# Substitutions in a minibinder directed at a gammaproteobacterial sulfate transporter

The target is a sulfate transporter from Gammaproteobacteria, possibly a single domain of it: MSAQVTRGEQGVIALAGQLNFDSAMDVRKQLQQNLADTQGDITLDLSGVEHSNSVGLALILLVARIVSERGDQLRVVSMPAGLESIARVCELDDWLTTLAA

The starting design is a minibinder of 67 residues: MSRFEIIEKNFEDPESVLEYAREIIRRFEGDREKRKLALFFFIAYLMLNFDNPKEEAIRRIEEVEKE

Here is the predicted structure of the unmutated complex.
């Protein structure tokens, strides 16, 4: 089972499914496409993520870099507890808090 | 090493990759599970954010682990 990226209203981009090395490159492609089609500040909605390993954290960083480079703000909602734990080990928990809604 | 250092670093330079991998290994000396998690994240980060193929990132990290 792969993962999906969909657009919502008001700058929402939703991520769903399984975030792992098998899905990583497809998810990146979809994120890049949806970010290119969406102007302004971005809300990354993770409520549909069923499972994630460290790939999920790397994908959040990818989105953050893209949004920041264009001068916009990124907000992340519905962070899975597993990703918060991974962020803490990787010393990204304080940074991730700056993105939380 | 600062908490945001990874996101400010440019990993297009191979030596920067090796240096950061060494720091992960040093930081988690004695905690194999956390070290594996941090290295796994670093591989994913390199692949997705710097177009460093997974196999190449693994090879570089394995070289550091032999040190």
């Amino acid at each position: 089972m792969s993962a999906q990226v969909t657009r919502g209203e008001q700058g929402v981009i939703a991520l769903a499914g399984q975030l792992n090395f098998d899905s990583a490159m497809d998810v990146r492609k979809q994120l890049q496409q949806n970010l290119a089609d969406t102007q302004g500040d971005i809300t990354l909605d993770l409520s549909g993520v069923e499972h994630s390993n460290s790939v999920g954290l790397a994908l959040i960083l990818l989105v953050a870099r893209i949004v920041s480079e264009r001068g916009d703000q990124l907000r992340v909602v519905s962070m899975p507890a597993g990703l918060e734990s991974i962020a803490r080990v990787c010393e990204l928990d304080d940074w991730l808090t700056t993105l939380a809604a | 090493m600062s908490r945001f250092e990874i996101i400010e670093k440019n990993f297009e330079d191979p030596e920067s990759v090796l240096e950061y991998a060494r720091e992960i290994i040093r930081r988690f000396e004695g905690d194999r599970e956390k070290r594996k998690l941090a290295l796994f994240f670093f591989i994913a980060y390199l692949m997705l954010n710097f177009d460093n193929p997974k196999e190449e990132a693994i090879r570089r990290i394995e070289e550091v682990e032999k040190e």

The target site is largely helical. Its nonpolar residues include F21, V55, A58, L61, I86, V89, L92 and W95, interspersed with the charged D22, R28, R65, E91 and D94. The binder meets it mainly through helix 3. All structures and changes in binding described here are computed, and none is measured in the laboratory. Each mutant is built on, and compared with, the best design so far, termed the reference. Substituted positions always belong to the binder.

## The surface from target S85 to W95

The first mutant changes R to S at position 27, which forms a salt bridge with target E91, and L to W at position 37, which lies against target I86 and V89. The pair is expected to help, and the mutant becomes the reference. S27 has no lasting contact, whereas W37 retains the leucine's partners, reaches target S85 and makes a backbone hydrogen bond with target S54. Binder Y20 also gains a hydrogen bond to the backbone of target C90. Fuller coverage by the indole ring may outweigh the lost salt bridge.

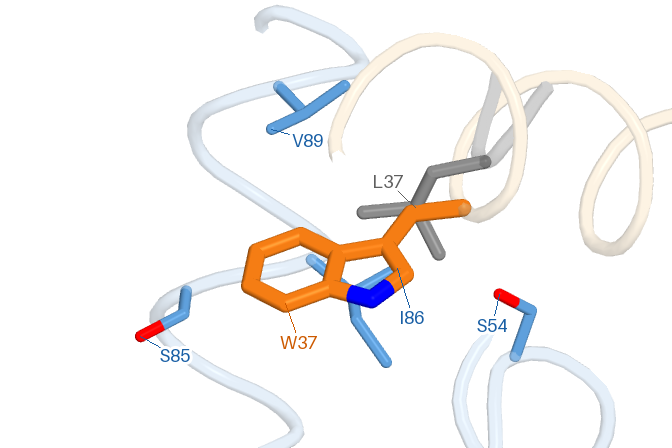
L to W at position 37 beside target S54, S85, I86 and V89, with the old side chain gray, the new one orange and target residues blue. Throughout, dashed lines are the polar contacts of just the one model drawn; the discussion ignores those that don't recur across predictions.

Helix 2 is then altered by Y to R at position 20, the partner of target C90, and I to E at position 24, which rests on target C90 and E91. This is expected to hurt greatly. No reliable binding arrangement emerges, so new contacts cannot be assigned, although a glutamate beside target E91 would plausibly be repelled.

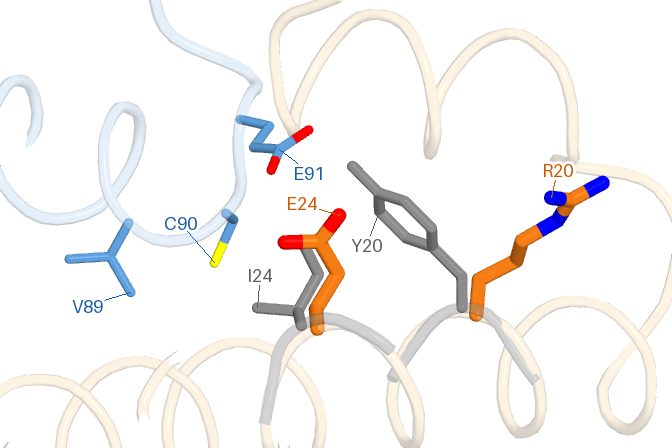
Y to R at position 20 and I to E at position 24, overlaid on the earlier pose near target V89, C90 and E91.

Another mutant introduces I to D at position 6, next to target E91 and L92, and A to D at position 44, next to target F21 and V55. The two aspartates are expected to hurt. D6 disengages, and although D44 hydrogen-bonds to target S54 and the V55 backbone, binder positions 40, 43 and 44 all lose target F21. The new polar bonds may not repay the cost of placing charge on a nonpolar surface.

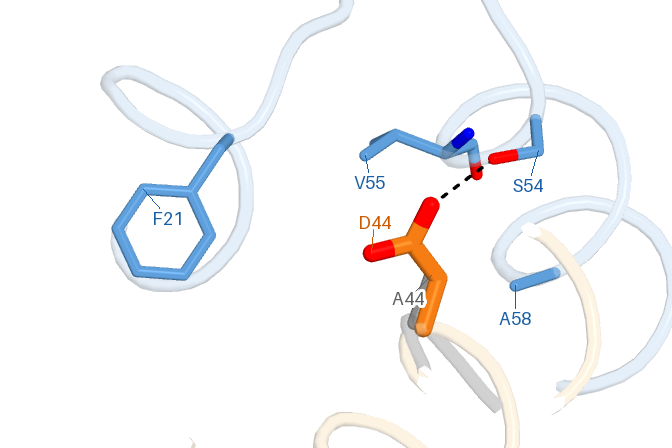
A to D at position 44 among target F21, S54, V55 and A58.

The substitutions R to K at position 3, I to L at position 7 and I to P at position 24 replace residues touching, respectively, target D94, L61 and W95, and C90 and E91. Together they are expected to hurt severely. None of the replacements holds a stable contact, and binder F4 leaves target W95. Proline may distort helix 2 and thereby displace helix 1.

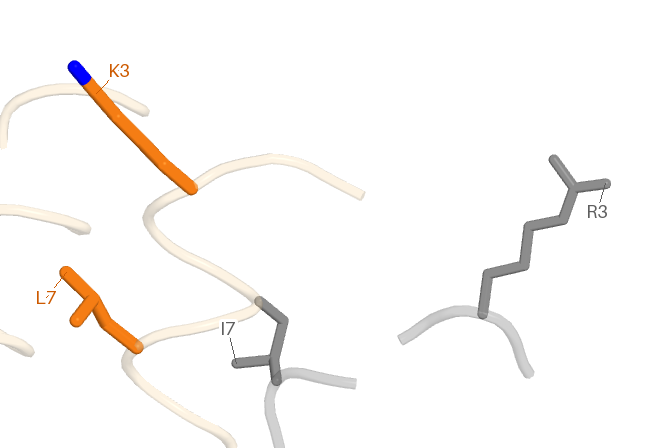
R to K at position 3 and I to L at position 7, with the old binder overlaid on the new pose and no target residue near enough to draw.

## Helix 3 and the patch around target A58

Three contacting residues change together: I to M at position 7, W to T at position 37 and Y to D at position 45. The tyrosine lies on target L61 and hydrogen-bonds to target R65, while the other two cover the surfaces described above. The mutant is expected to hurt badly, and its placement is uncertain. Threonine and aspartate probably supply too little nonpolar surface in place of the rings.

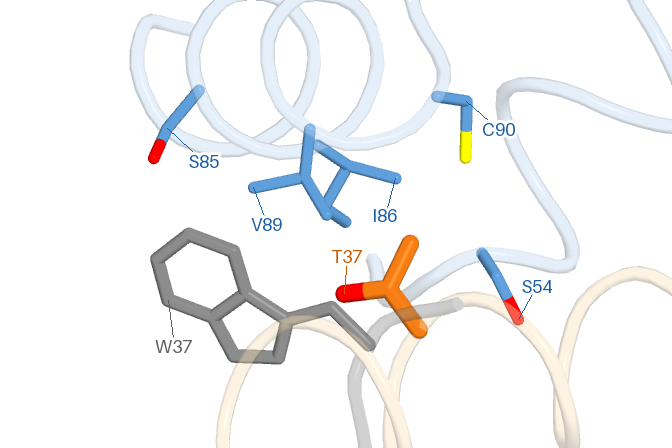
W to T at position 37, with target S54, S85, I86, V89 and C90.

F to L at position 41 affects a residue nestled among target L57, A58, L61, C90 and L92. It is paired with L to V at position 48, which sits among target A24, R28, A58 and L59 and has a backbone hydrogen bond with R28. The pair is expected to hurt substantially. No dependable complex is predicted, perhaps because both smaller side chains leave their pockets underfilled.

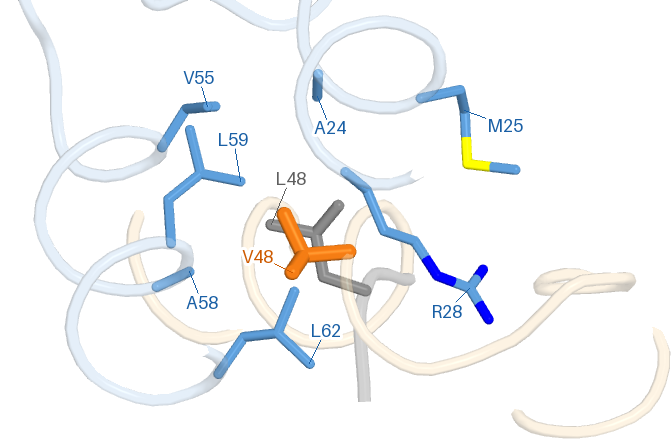
L to V at position 48, surrounded by target A24, R28, A58 and L59.

L to I at position 48 is combined with D to A at position 51, the loop residue that forms a salt bridge with target R28. Here too the substitutions are expected to hurt greatly. I48 keeps the leucine's neighbours and adds target L62, but the hydrogen bond and salt bridge to R28 both disappear and the binder shifts. Those polar links may help fix its orientation.

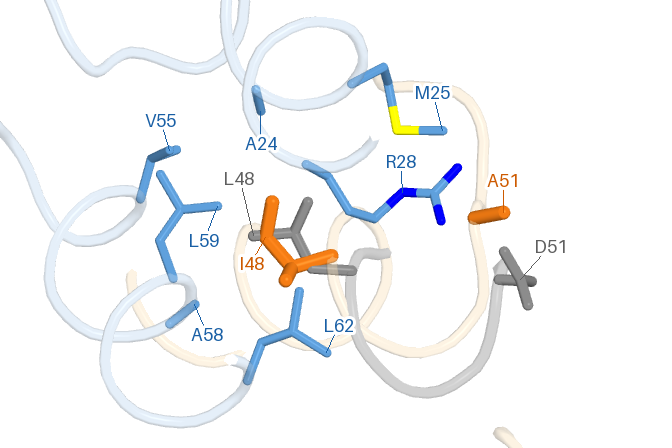
L to I at position 48 and D to A at position 51, near target M25, R28, A58 and L62.

A further mutant carries F to M at position 11, E to R at position 12 and L to R at position 48. Binder F11 touches target L92 and makes a backbone hydrogen bond with target R65, which binder E12 only grazes. The combination is expected to hurt heavily, and the model cannot place the binder with assurance. Arginines near target R65 and R28 would bring like charges together.

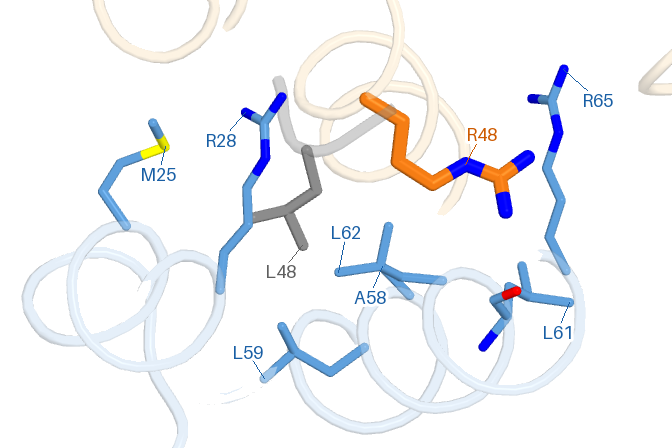
L to R at position 48, with target R28, A58, L59 and L62.

I to L at position 43, a contact of target F21, accompanies L to H at position 48 in the pocket beside target A58. These are expected to hurt sharply. The binding mode is again unresolved. A flat, polar ring may fit poorly where leucine sits, though position 43 could also contribute.

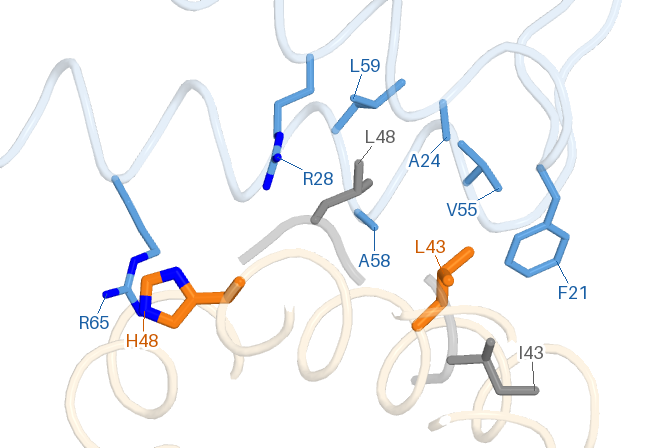
I to L at position 43 and L to H at position 48, overlaid on the earlier pose near target F21, R28 and A58.

## Contacts with target F21, L61 and R65

Y to I at position 45, the partner of target L61 and R65, is made with K to R at position 54, which leans on target F21 from helix 4. The predicted effect is neutral, so the reference stands. I45 gives up the hydrogen bond but touches target A58 and L61, and binder R54 stays on F21. The tyrosine hydroxyl thus appears dispensable.

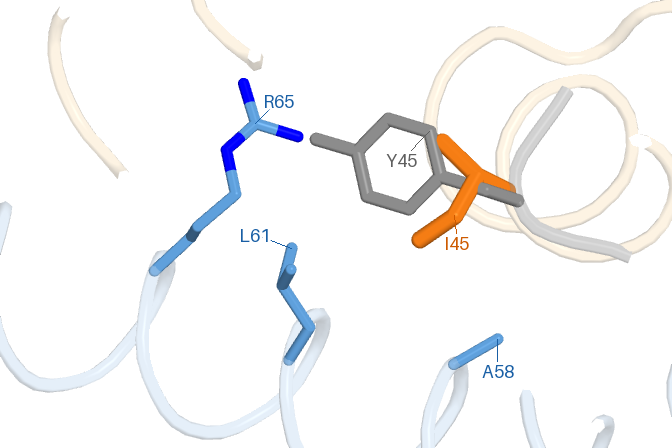
Y to I at position 45 beside target A58, L61 and R65.

Three aromatic residues are replaced next: F to L at position 4, on target W95; F to D at position 40, on target F21; and Y to H at position 45, on target L61 and R65. The set is expected to help and is adopted as the reference. L4 merely brushes target S68, while D40 and H45 remain against F21 and L61. Binder N49 now hydrogen-bonds to target R65, and binder F11 reaches target L61. These gains may contribute, but the contacts do not clearly explain the result.

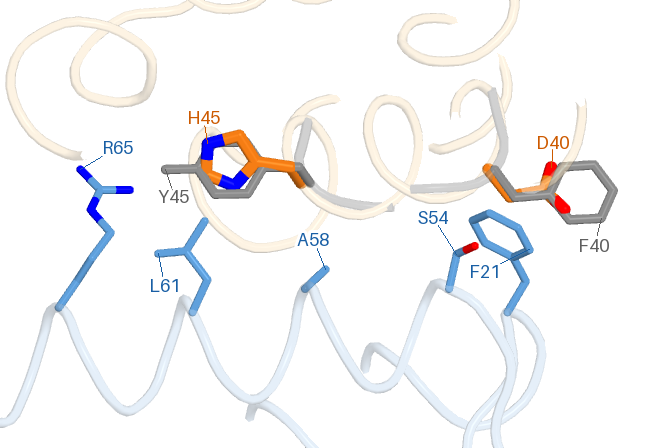
F to D at position 40 and Y to H at position 45, with target F21, S54, L61 and R65.

The following mutant has I to K at position 7, on target L61 and W95; N to F at position 49, on target L62 and R65; and D to A at position 51, opposite target R28. It is expected to hurt. K7 forms a salt bridge with target E91 and F49 adds target L61, but the polar links from position 49 to R65 and from position 51 to R28 are gone. Their loss may outweigh the gains.

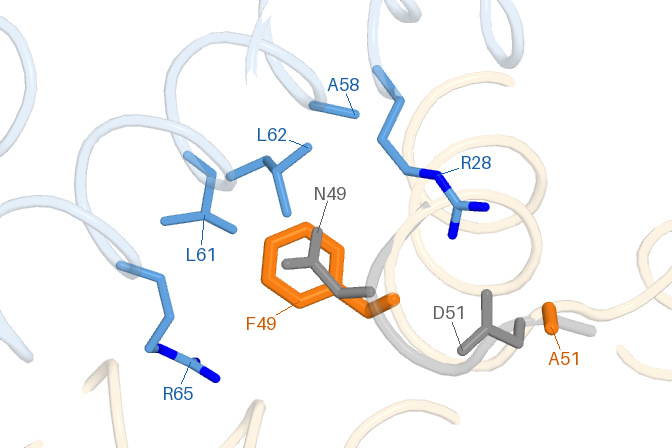
N to F at position 49 and D to A at position 51, near target R28, L61, L62 and R65.

## The flanks of the interface

R to Y at position 3, now against target W95, is coupled with L to S at position 48, between target R28 and A58. The substitutions are expected to hurt. Y3 preserves its contact, but S48 touches only target R28, so a vacated nonpolar pocket is the likely cause. The penalty is milder than in the other position 48 mutants, whose accompanying substitutions differ.

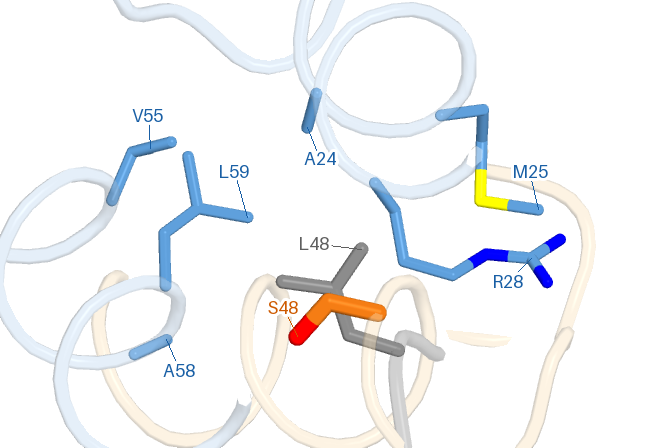
L to S at position 48, with target A24, R28, A58 and L59.

Within helix 3, A to F at position 38 enlarges a residue that scarcely reaches target V89 and C90, and D to L at position 40 alters a contact of target F21. This mutant is expected to hurt considerably. F38 meets target C90 and L92 and L40 stays on F21, but the binder moves and its F11 loses target L61 and L92. The added ring may act as a wedge.

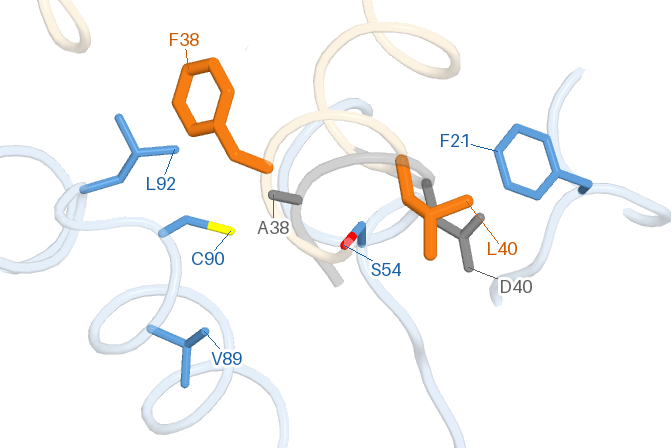
A to F at position 38 and D to L at position 40, with target F21, V89, C90 and L92.

R to M at position 3, against target W95, is joined by Y to A at position 20, hydrogen-bonded to the target C90 backbone. They are expected neither to help nor to hurt, and are not retained. A20 makes no persistent contact, and binder M3 and L4 take over target L92 from binder F11. This edge apparently tolerates alternative arrangements.

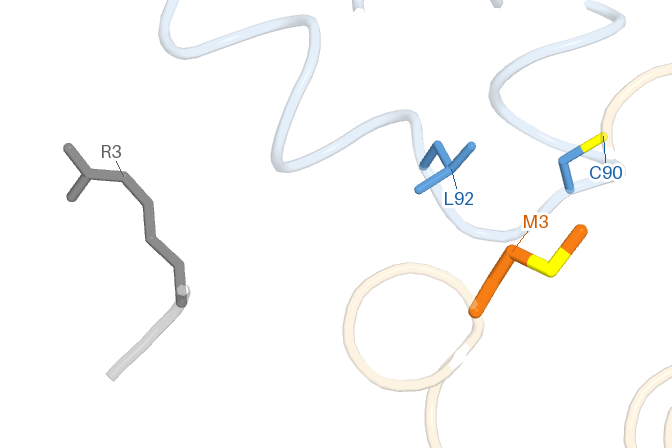
R to M at position 3 near target C90 and L92, with the old binder overlaid on the new pose.

E to L at position 8, which has no regular partner, is combined with K to R at position 54, beside target F21. These are expected to help, making this mutant the reference. Binder L8 and L4 now cover target W95 in place of binder R3 and I7, and R3 forms a salt bridge with target D94. Binder R54 keeps F21 and adds a salt bridge with target D22. Since the same arginine appears in a neutral mutant, the leucine may matter more, but neither is tested alone.

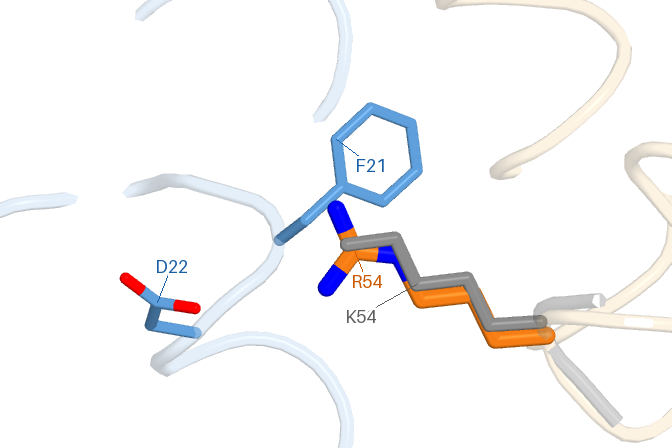
K to R at position 54 beside target F21 and D22.

## The resulting interface

The best design overall carries L4, L8, S27, W37, D40, H45 and R54. It has a confidently modelled interface and is predicted to bind far better than the starting design.

Its sequence is: MSRLEIILKNFEDPESVLEYAREIIRSFEGDREKRKWALDFFIAHLMLNFDNPREEAIRRIEEVEKE

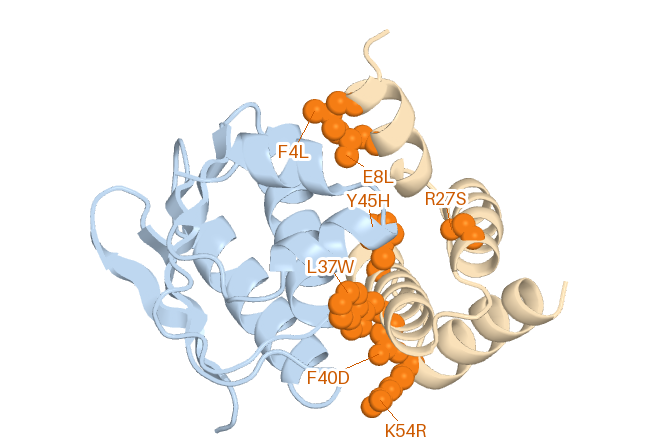
The final complex, with the target pale blue, the binder pale orange and side chains that differ from the start as orange spheres.

Although no substitution is examined in isolation, the predictions favor a nonpolar core on binder helix 3: tryptophan at position 37 over target S85, I86 and V89, phenylalanine at 41 against target L57, A58 and L92, and alanine at 44 against target F21 and V55. Leucine is preferred at 48, since every mutant replacing it is expected to hurt. Around this core, the predictions favor isoleucine at 24 near target V89 and leucines at 4 and 8 on target W95. They also favor polar partners for the target's charges: binder N49 for R65, D51 for R28, R54 for D22, and R3 for E91 and D94, although position 3 tolerates methionine. Position 45 accepts tyrosine, isoleucine or histidine. The predictions argue against bulk at 38, charge at 44 or 48, glutamate or proline at 24, and removal of the aspartate at 51.